# A nanobody against Salmonella arylsulfotransferase

The target is arylsulfotransferase (ASST) from Salmonella enterica subsp. arizonae, possibly a single domain of it: MSGNTTRTILRNLKLEHDSAWQQIHMKYNKFAPTIDTPLIITDPYRCNMLSALLCFRTESPAQISITIGIGDTQTDIAFDFSKQGQWHLDHFIPVAGLYPDSANKVDVTVSYEDGTVETKNYTIQTQALPDVPVLMPALGKIENFEYTEKFDLMAEGLTFMAPQSAYIFGVDSKRNVRWILQGGLC

The starting nanobody is: QVQLVETGGGLVQAGGSLRLSCAASGRDPNIDVMAWFRQAPGTEREFVALILKNGFPAYADSVKGRFVISRDNDKNMAYLQMNSLKSEDTAIYYCGALIIKSPTGRYRWGSHGYWGQGTQVTVSS

Predicted structure:
């Protein structure tokens, strides 16, 4: 693929991303979502099926923390979206690392400027992974790795791999796929 | 059901540092939020900082960049490292704890918080 063709593809993907963001912003203003009735958009940029955008306005400036899990797991991912400790009224929260084909529990903690804390729990249903068998053989190679302790030291968060050029996979320390990126633009 | 004891207060010159500690005890305390509040004479108790069980902090704007909150979940301890102290930081500092009993709820410190007796911090110019 020539350099000019590559630049055209990248420009078109950026235009699609900007358009999606504009549509999300229009929905946000139209529906005026709250923490009780949030706007939740799965795969908001059509490039990561294990992601969502959680959007709402809080009644006063707040900071947001989330935890994702599917029940009794000890390896839940937690995010702090307070952007360097700033307080906001409007929240557009990327929710990543969702389990595939699962009713993901998303626990949200809202911290307000006066120290008040509010909690909410949302369920985000994800689709099954597409038939991409290349990931499982890569994990099998890791299981057979002679220095198991090196893998354990690497794996507390997400490990990203690209066994095919069309997909980037993020896996947790228990070899669950928590991220699947198609086209490379999220 | 939770008892909190603050230590580390004292007299310090402006520009100096202090480290406050808060020990929580009681029957099986699974503390979800630990926080510091302060109260100067003639004022209402004001929020300083909180730290969630997952380690994520939030700070009042007046202390951001100068104070650092941390916690040790295994020991049920919270710490407040106070740097670049100013005379307006003079107050009684209270440690607080919240236990979140429902995945959906609103928790106000005046109604739901457990509190220590406080420790005096005095910043001289």

The site is mostly a surface of target strands, with some adjoining loops. The binder's CDR3 runs along target residues Gly115 to Lys120. Its CDR2 lies across the target's Ser65, Ala78 to Asp80 and Thr109, and joins nearby framework residues around the target's Trp87. Numbering is sequential along each chain, without an antibody numbering scheme.

Nothing here is measured: every structure and every effect on binding is a prediction. Each candidate carries one or more swaps in the binder and is compared with the reference, the best design up to that point.

## The CDR2 and CDR3 loops

Suppose F56S, P57S, L98W and Y107I were present. Would the nanobody be predicted to bind more poorly? Yes, far more poorly, and the reference stays.

In the reference, binder Phe56 rests on the target's Ala78, Phe79 and Asp80, while Pro57 grazes target Gln63. Binder Leu98 and Tyr107 both meet target Val117, the latter through a backbone hydrogen bond. The candidate cannot be placed reliably on the target, so its contacts are unknown. Losing the broad ring at 56 or crowding position 98 could be costly, but no single swap can be blamed.

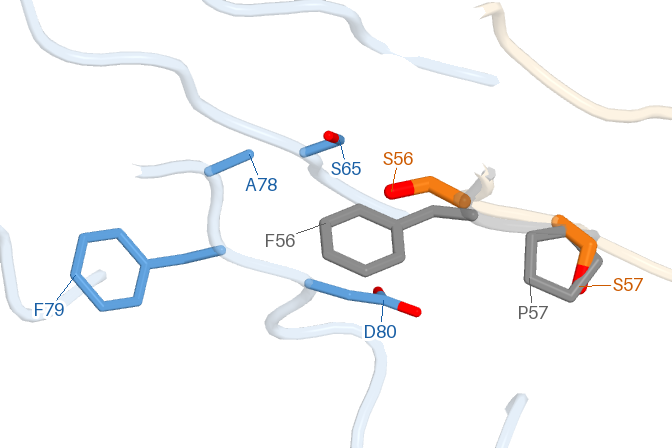
F56S and P57S are laid onto the reference pose near target Ser65, Ala78, Phe79 and Asp80, with old side chains gray, new ones orange and target residues blue. Dashes in these pictures mark polar contacts in a single prediction; only those that persist from model to model count as bonds in the text.

Can you tell me if S102G compromises predicted binding? It doesn't; it strengthens it, and this candidate becomes the reference.

Binder Ser102, in CDR3, makes a backbone hydrogen bond to target Thr119, which glycine only brushes. Elsewhere, binder Phe56 trades target Ala78 for Gln63 and Ser65, and binder Thr104 eases away from target Lys120. These shifts offer no clear explanation. Glycine allows backbone angles that other residues resist, so it may let the loop settle with less strain.

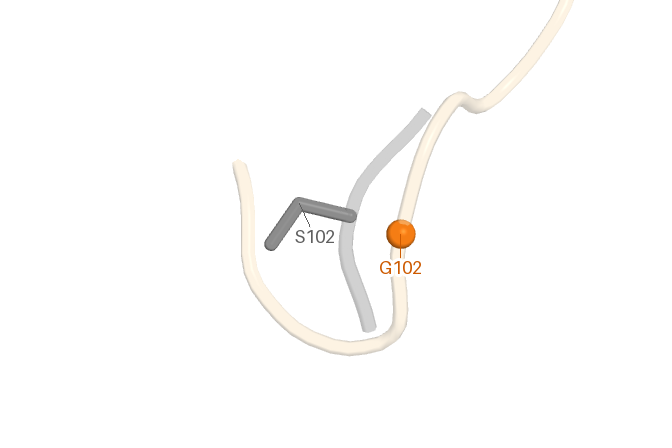
S102G is shown with no target residue near enough to be drawn.

Does predicted binding survive G55R, G102K, T104R and R106L intact? No, it weakens, and the reference keeps Gly102.

Binder Arg106 forms salt bridges with the target's Glu59 and Glu118. Leucine still lies against target Thr116 and Glu118 but cannot pair with a charge. The new Arg104 presses against target Lys120, bringing positive charges together. Neither Arg55 nor Lys102 finds a lasting partner, though binder Tyr107 gains contact with target Val117. Lost attraction and added repulsion are plausible causes, but this candidate cannot separate them.

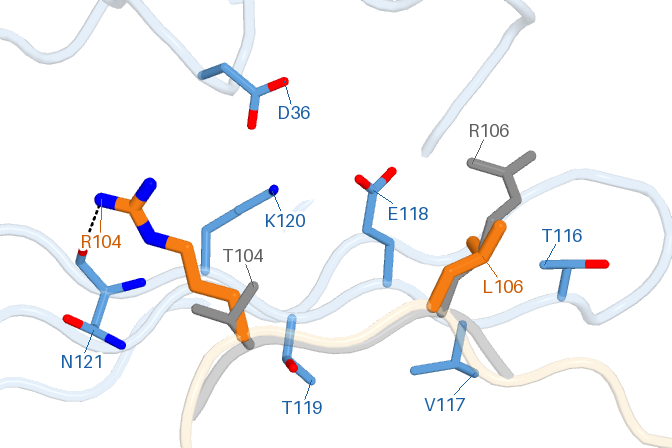
R106L and T104R are shown with target Asp36 and the stretch from Thr116 to Asn121.

## Position 54 and the wider binder

Suppose N54F were present. Would the model make this a poorer binder? Yes, a poorer one, so the swap is dropped.

Binder Asn54, in CDR2, hydrogen-bonds to target Ser65. Phenylalanine gives that up and lies against the target's Thr67, Thr75 and Ala78. Its neighbor Phe56 leaves target Gln63 for Ala78 and Phe79. The added contact brings no benefit, perhaps because a rigid, nonpolar ring is a poor match for this largely polar patch.

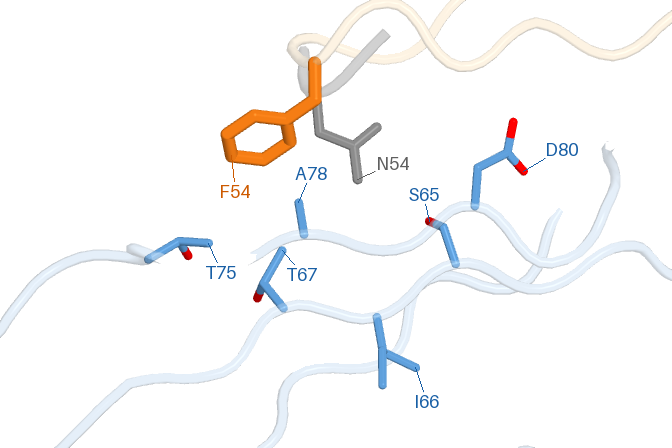
N54F is shown with target Ser65, Ile66, Thr67, Thr75, Ala78 and Asp80.

Can you tell me if N54S, F56V, Y107K and R108L compromise modelled binding? Yes, severely, and none is carried forward.

In the reference, binder Asn54 bonds to target Ser65, and Phe56 covers the target's Gln63, Ile64, Ser65 and Asp80. Binder Tyr107 pairs backbones with target Val117, while Arg108 skims target Asp114 and Thr116. No dependable arrangement emerges for the candidate. Valine is probably too small to cover what Phe56 does, but Tyr107 is replaced here too, as in the first candidate, so either position could matter.

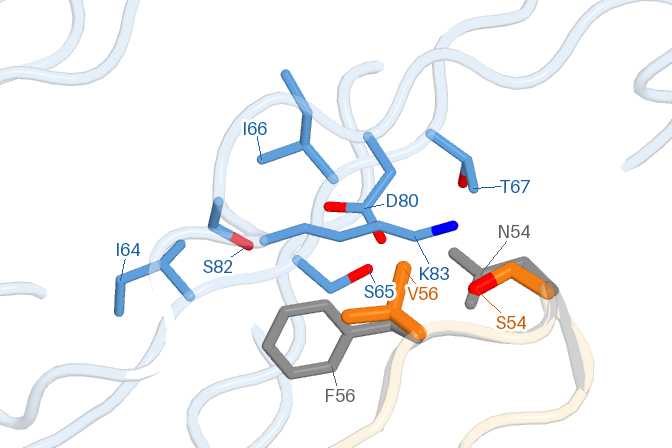
F56V and N54S are laid onto the reference pose near target Ile64 to Thr67, Asp80, Ser82 and Lys83.

Does computed binding survive M34F, N54R, G110D and S111K intact? Yes, and it improves. These swaps join S102G in the new reference.

Only position 54 touches the target, where arginine exchanges the hydrogen bond to target Ser65 for contact with Ala78. Binder Phe56 moves from target Gln63 toward Ala78 and Phe79, and binder Pro103 gains target Asn121. Since Arg54 and Phe54 both lose the Ser65 bond, that bond appears dispensable, and a flexible, charged side chain may suit the patch better than a ring. However, binder positions 34 in CDR1 and 110 and 111 in CDR3 could act indirectly by shaping the loops, so the credit belongs to the group.

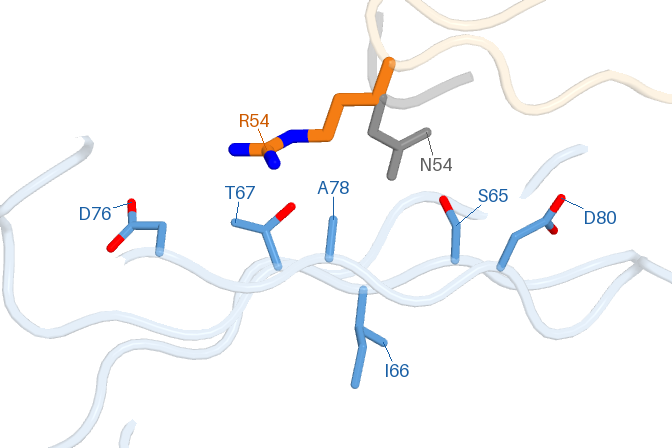
N54R is shown with target Ser65, Ile66, Thr67, Asp76, Ala78 and Asp80.

## Around the target's Lys120, Trp87 and Thr116

Suppose T104H were present. Would poorer binding be expected? No, it is about as good as before, and the reference is unchanged.

Binder Thr104 now leans on target Lys120. Histidine keeps that contact and also reaches target Asn121. This part of CDR3 seems to have room for a larger, mostly uncharged side chain without profiting from it.

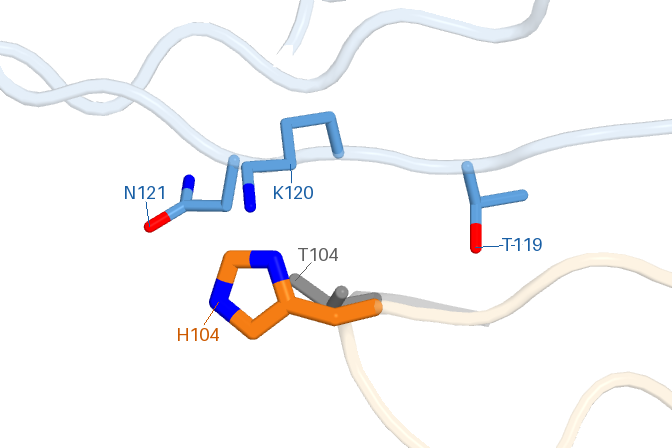
T104H is shown with target Thr119, Lys120 and Asn121.

Can you tell me if Y59F compromises predicted binding? No, binding is essentially intact, and the reference keeps tyrosine.

Binder Tyr59, in CDR2, makes a backbone hydrogen bond to target Trp87, which fades to a light touch with phenylalanine. Meanwhile, binder Val33 gains contact with target Val117, and Pro57 gains a backbone hydrogen bond to target Ser82. The tyrosine hydroxyl is not part of the original bond, which may be why removing it matters little.

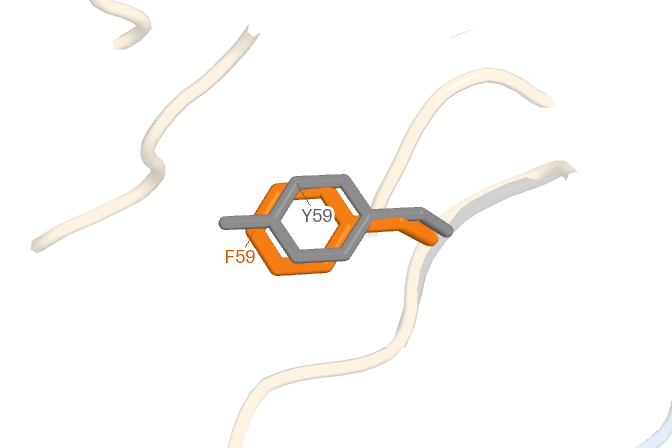
Y59F is shown with no target residue within drawing range.

Does modelled binding survive R108S intact? Yes, it stays about level, and the reference stands.

Binder Arg108 only grazes target Thr116, and serine does the same. Unlike the nearby Arg106, this CDR3 arginine has no salt bridge to the target, so its length and charge seem to contribute little.

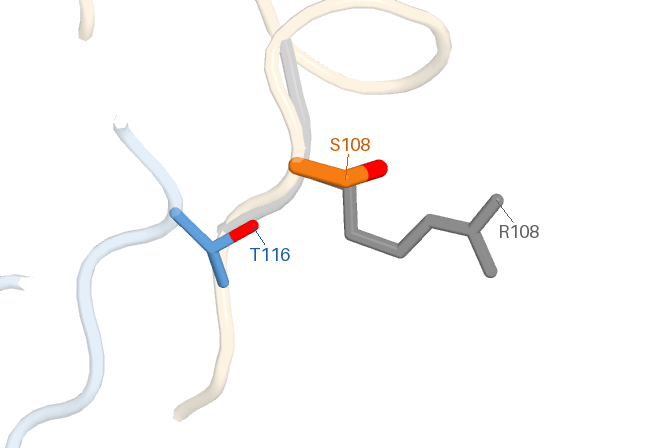
R108S is shown beside target Thr116.

## The strand surface and the Trp87 loop

Suppose L52Y, Y59S, G105K and Y107R were present. Would the predicted binding be poorer? Yes, poorer, and the swaps are set aside.

Binder Leu52 sits on target Thr109. Tyrosine keeps that contact, reaches target Val117, and hydrogen-bonds to the target's Ser111 and Val110 backbone. Binder Ser59 loses the bond to target Trp87, while Arg107 retains the backbone pairing with target Val117 and adds contact there.

In CDR3, Lys105 loses the backbone bonds that Gly105 makes to target Thr119. Binder Pro103 also loses its bond to that residue, while Gly102 and Thr104 form new ones. Binder Ala58 and Leu98 let go of target Trp87 and Val117, respectively, and Pro57 bonds to target Ser82. A side chain at 105 may force the loop into a less favorable alignment, though the other swaps could share the blame.

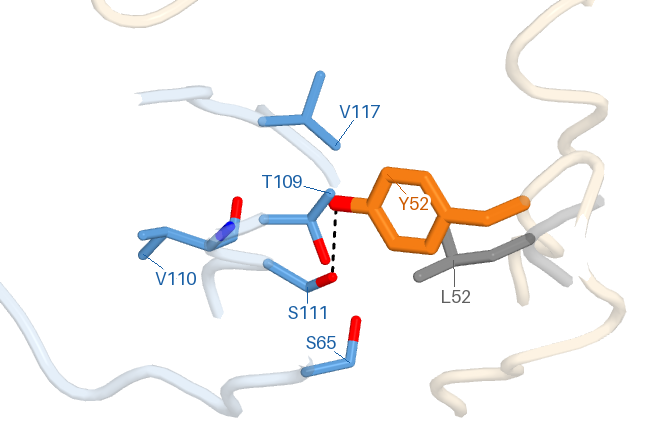
L52Y is shown with target Ser65, Thr109, Val110, Ser111 and Val117.

Can you tell me if L52F, R54Y, A58I and Y59V compromise computed binding? Yes, binding is compromised, so the reference holds.

Binder Phe52 adds target Val117 to the Thr109 contact, and Tyr54 shifts from target Ala78 to Thr67. Binder Ile58 extends beyond target Trp87 to Gln63 and Ser111, while Val59 loses the bond to Trp87. In CDR3, Leu98 leaves target Val117 and Arg106 loses its salt bridge to target Glu59. Extra bulk in CDR2 may dislodge CDR3. Notably, both aromatic replacements at 52 come with loss of the Leu98 contact, though neither is tested alone.

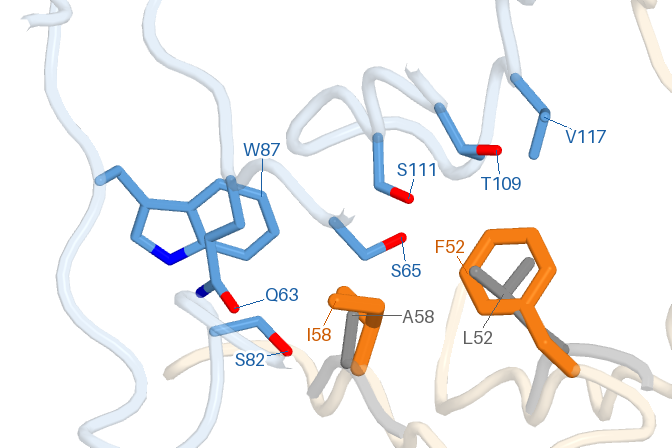
A58I and L52F are shown with target Gln63, Ser65, Ser82, Trp87, Thr109, Ser111 and Val117.

Does predicted binding survive A58V intact? Yes, with no real change, and the reference keeps alanine.

Binder Ala58 lies against target Trp87. Valine preserves this contact and adds target Ser111, while binder Pro57 gains a backbone hydrogen bond to target Ser82. There appears to be space for a slightly larger nonpolar group, but no reward for filling it.

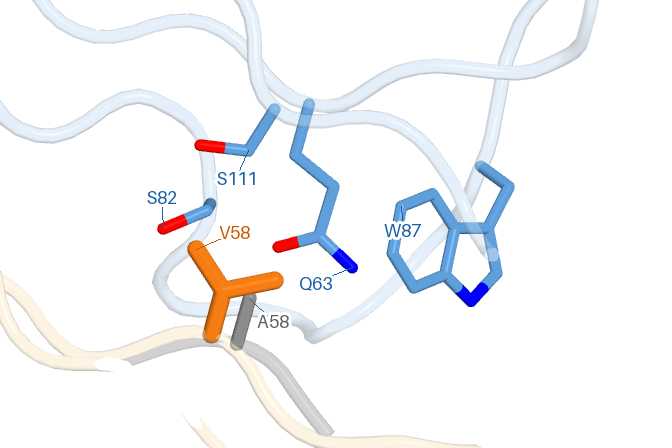
A58V is shown with target Gln63, Ser82, Trp87 and Ser111.

Suppose Y59R were present. Would the nanobody be expected to bind more poorly? No, about as well as before, which leaves the reference in place.

Like phenylalanine, arginine at binder position 59 loses the backbone bond to target Trp87 and keeps only a faint contact. Such different residues giving the same outcome suggests that neither the ring nor the bond is essential.

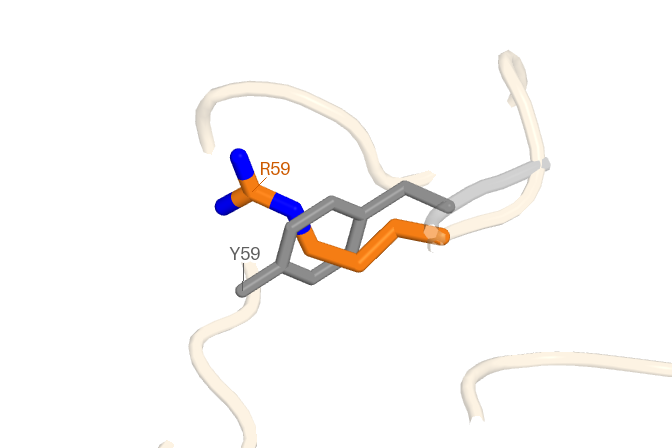
Y59R is shown with no target residue close enough to appear.

Can you tell me if F56H, P57H, I100T and P103H compromise modelled binding? Yes, they weaken it, and none is kept.

Binder His56 stays on the target's Ser65 and Asp80 and hydrogen-bonds to the latter, but loses the Ala78 and Phe79 contacts that phenylalanine makes. Position 57 remains marginal. Binder Thr100 hardly reaches target Thr119, on which isoleucine rests. His103 keeps a bond to target Thr119 but loses proline's backbone pairing with target Lys120 and its contact with Asn121.

Elsewhere, binder Asp61 loses its hydrogen bond to target Trp87, and Arg54 moves from target Ala78 to Asp76. Binder Val33 and Leu50 gain target Val117 and Ser111, respectively. Replacing nonpolar side chains with polar ones probably loosens both loops more than the new contacts can offset.

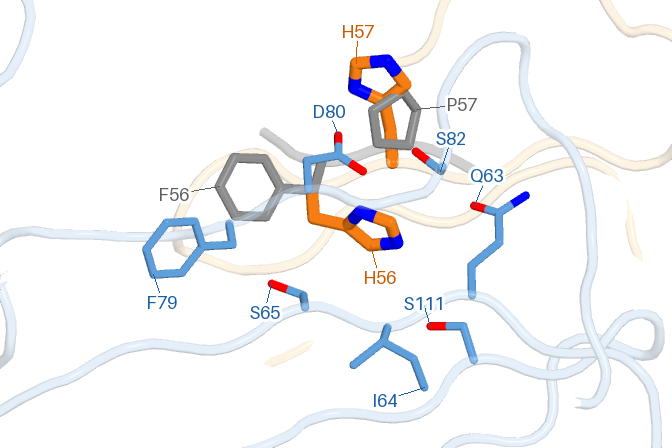
F56H and P57H are shown with target Gln63, Ile64, Ser65, Phe79, Asp80, Ser82 and Ser111.

Does computed binding survive R54F, F56Y, R106Y and Y107R intact? No, it weakens greatly, and the reference remains.

In the reference, binder Arg54 and Phe56 share the patch around target Ala78, Arg106 pairs with target Glu59 and Glu118, and Tyr107 bonds to the target's Val117 backbone. The candidate's position on the target is too uncertain to read contacts from. Phenylalanine at 54 has already fared poorly on its own, and tyrosine at 106 cannot form salt bridges. Both may contribute, as may the other swaps.

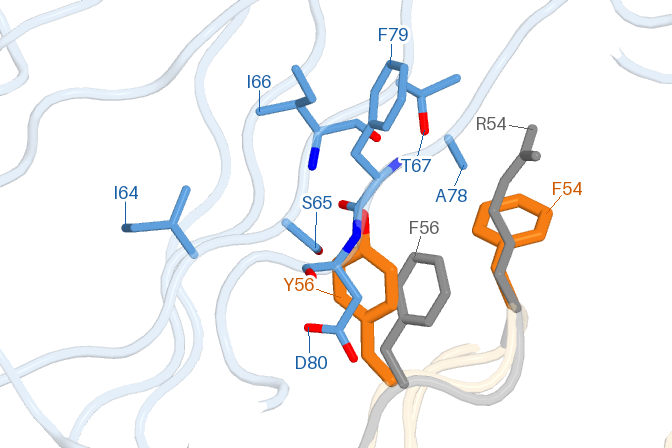
F56Y and R54F are laid onto the reference pose near target Ile64 to Thr67 and Ala78 to Asp80.

## What this target wants

The best design carries M34F, N54R, S102G, G110D and S111K. It is predicted to bind far better than the starting nanobody, with a confidently modelled interface.

Its sequence is: QVQLVETGGGLVQAGGSLRLSCAASGRDPNIDVFAWFRQAPGTEREFVALILKRGFPAYADSVKGRFVISRDNDKNMAYLQMNSLKSEDTAIYYCGALIIKGPTGRYRWDKHGYWGQGTQVTVSS

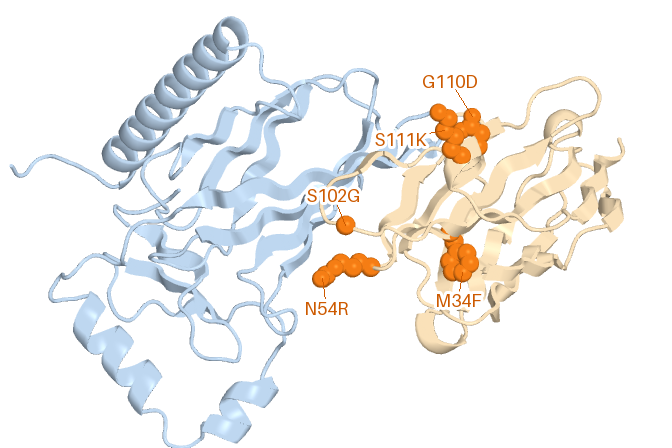
The final complex is shown with the target pale blue, the binder pale orange and the side chains that differ from the start as orange spheres.

The predictions favor a CDR3 that lays its backbone along the target's Val117 to Lys120, through binder Pro103, Gly105 and Tyr107. Glycine at 102 is the only improvement traced to a single swap. The best design also keeps nonpolar Leu98 and Ile100 against target Val117 and Thr119, and a positive Arg106 for target Glu59 and Glu118.

In CDR2, the predictions favor phenylalanine at 56, leucine at 52 and a small nonpolar residue at 58, with arginine at 54 as part of a successful group. Every candidate that replaces Phe56 does worse, though always with other swaps present. Binder Phe47, Leu50, Asp61, Lys64 and Trp109 complete the interface around target Gly85, Trp87 and Gly115, but are never varied.

Binder positions 59, 104 and 108 tolerate the single swaps tried, without predicted gain. The clearest thing to avoid is phenylalanine at 54. Combined swaps also argue, less firmly, against aromatic bulk at 52, a long side chain at 105, positive charge beside target Lys120 and loss of the charge at 106.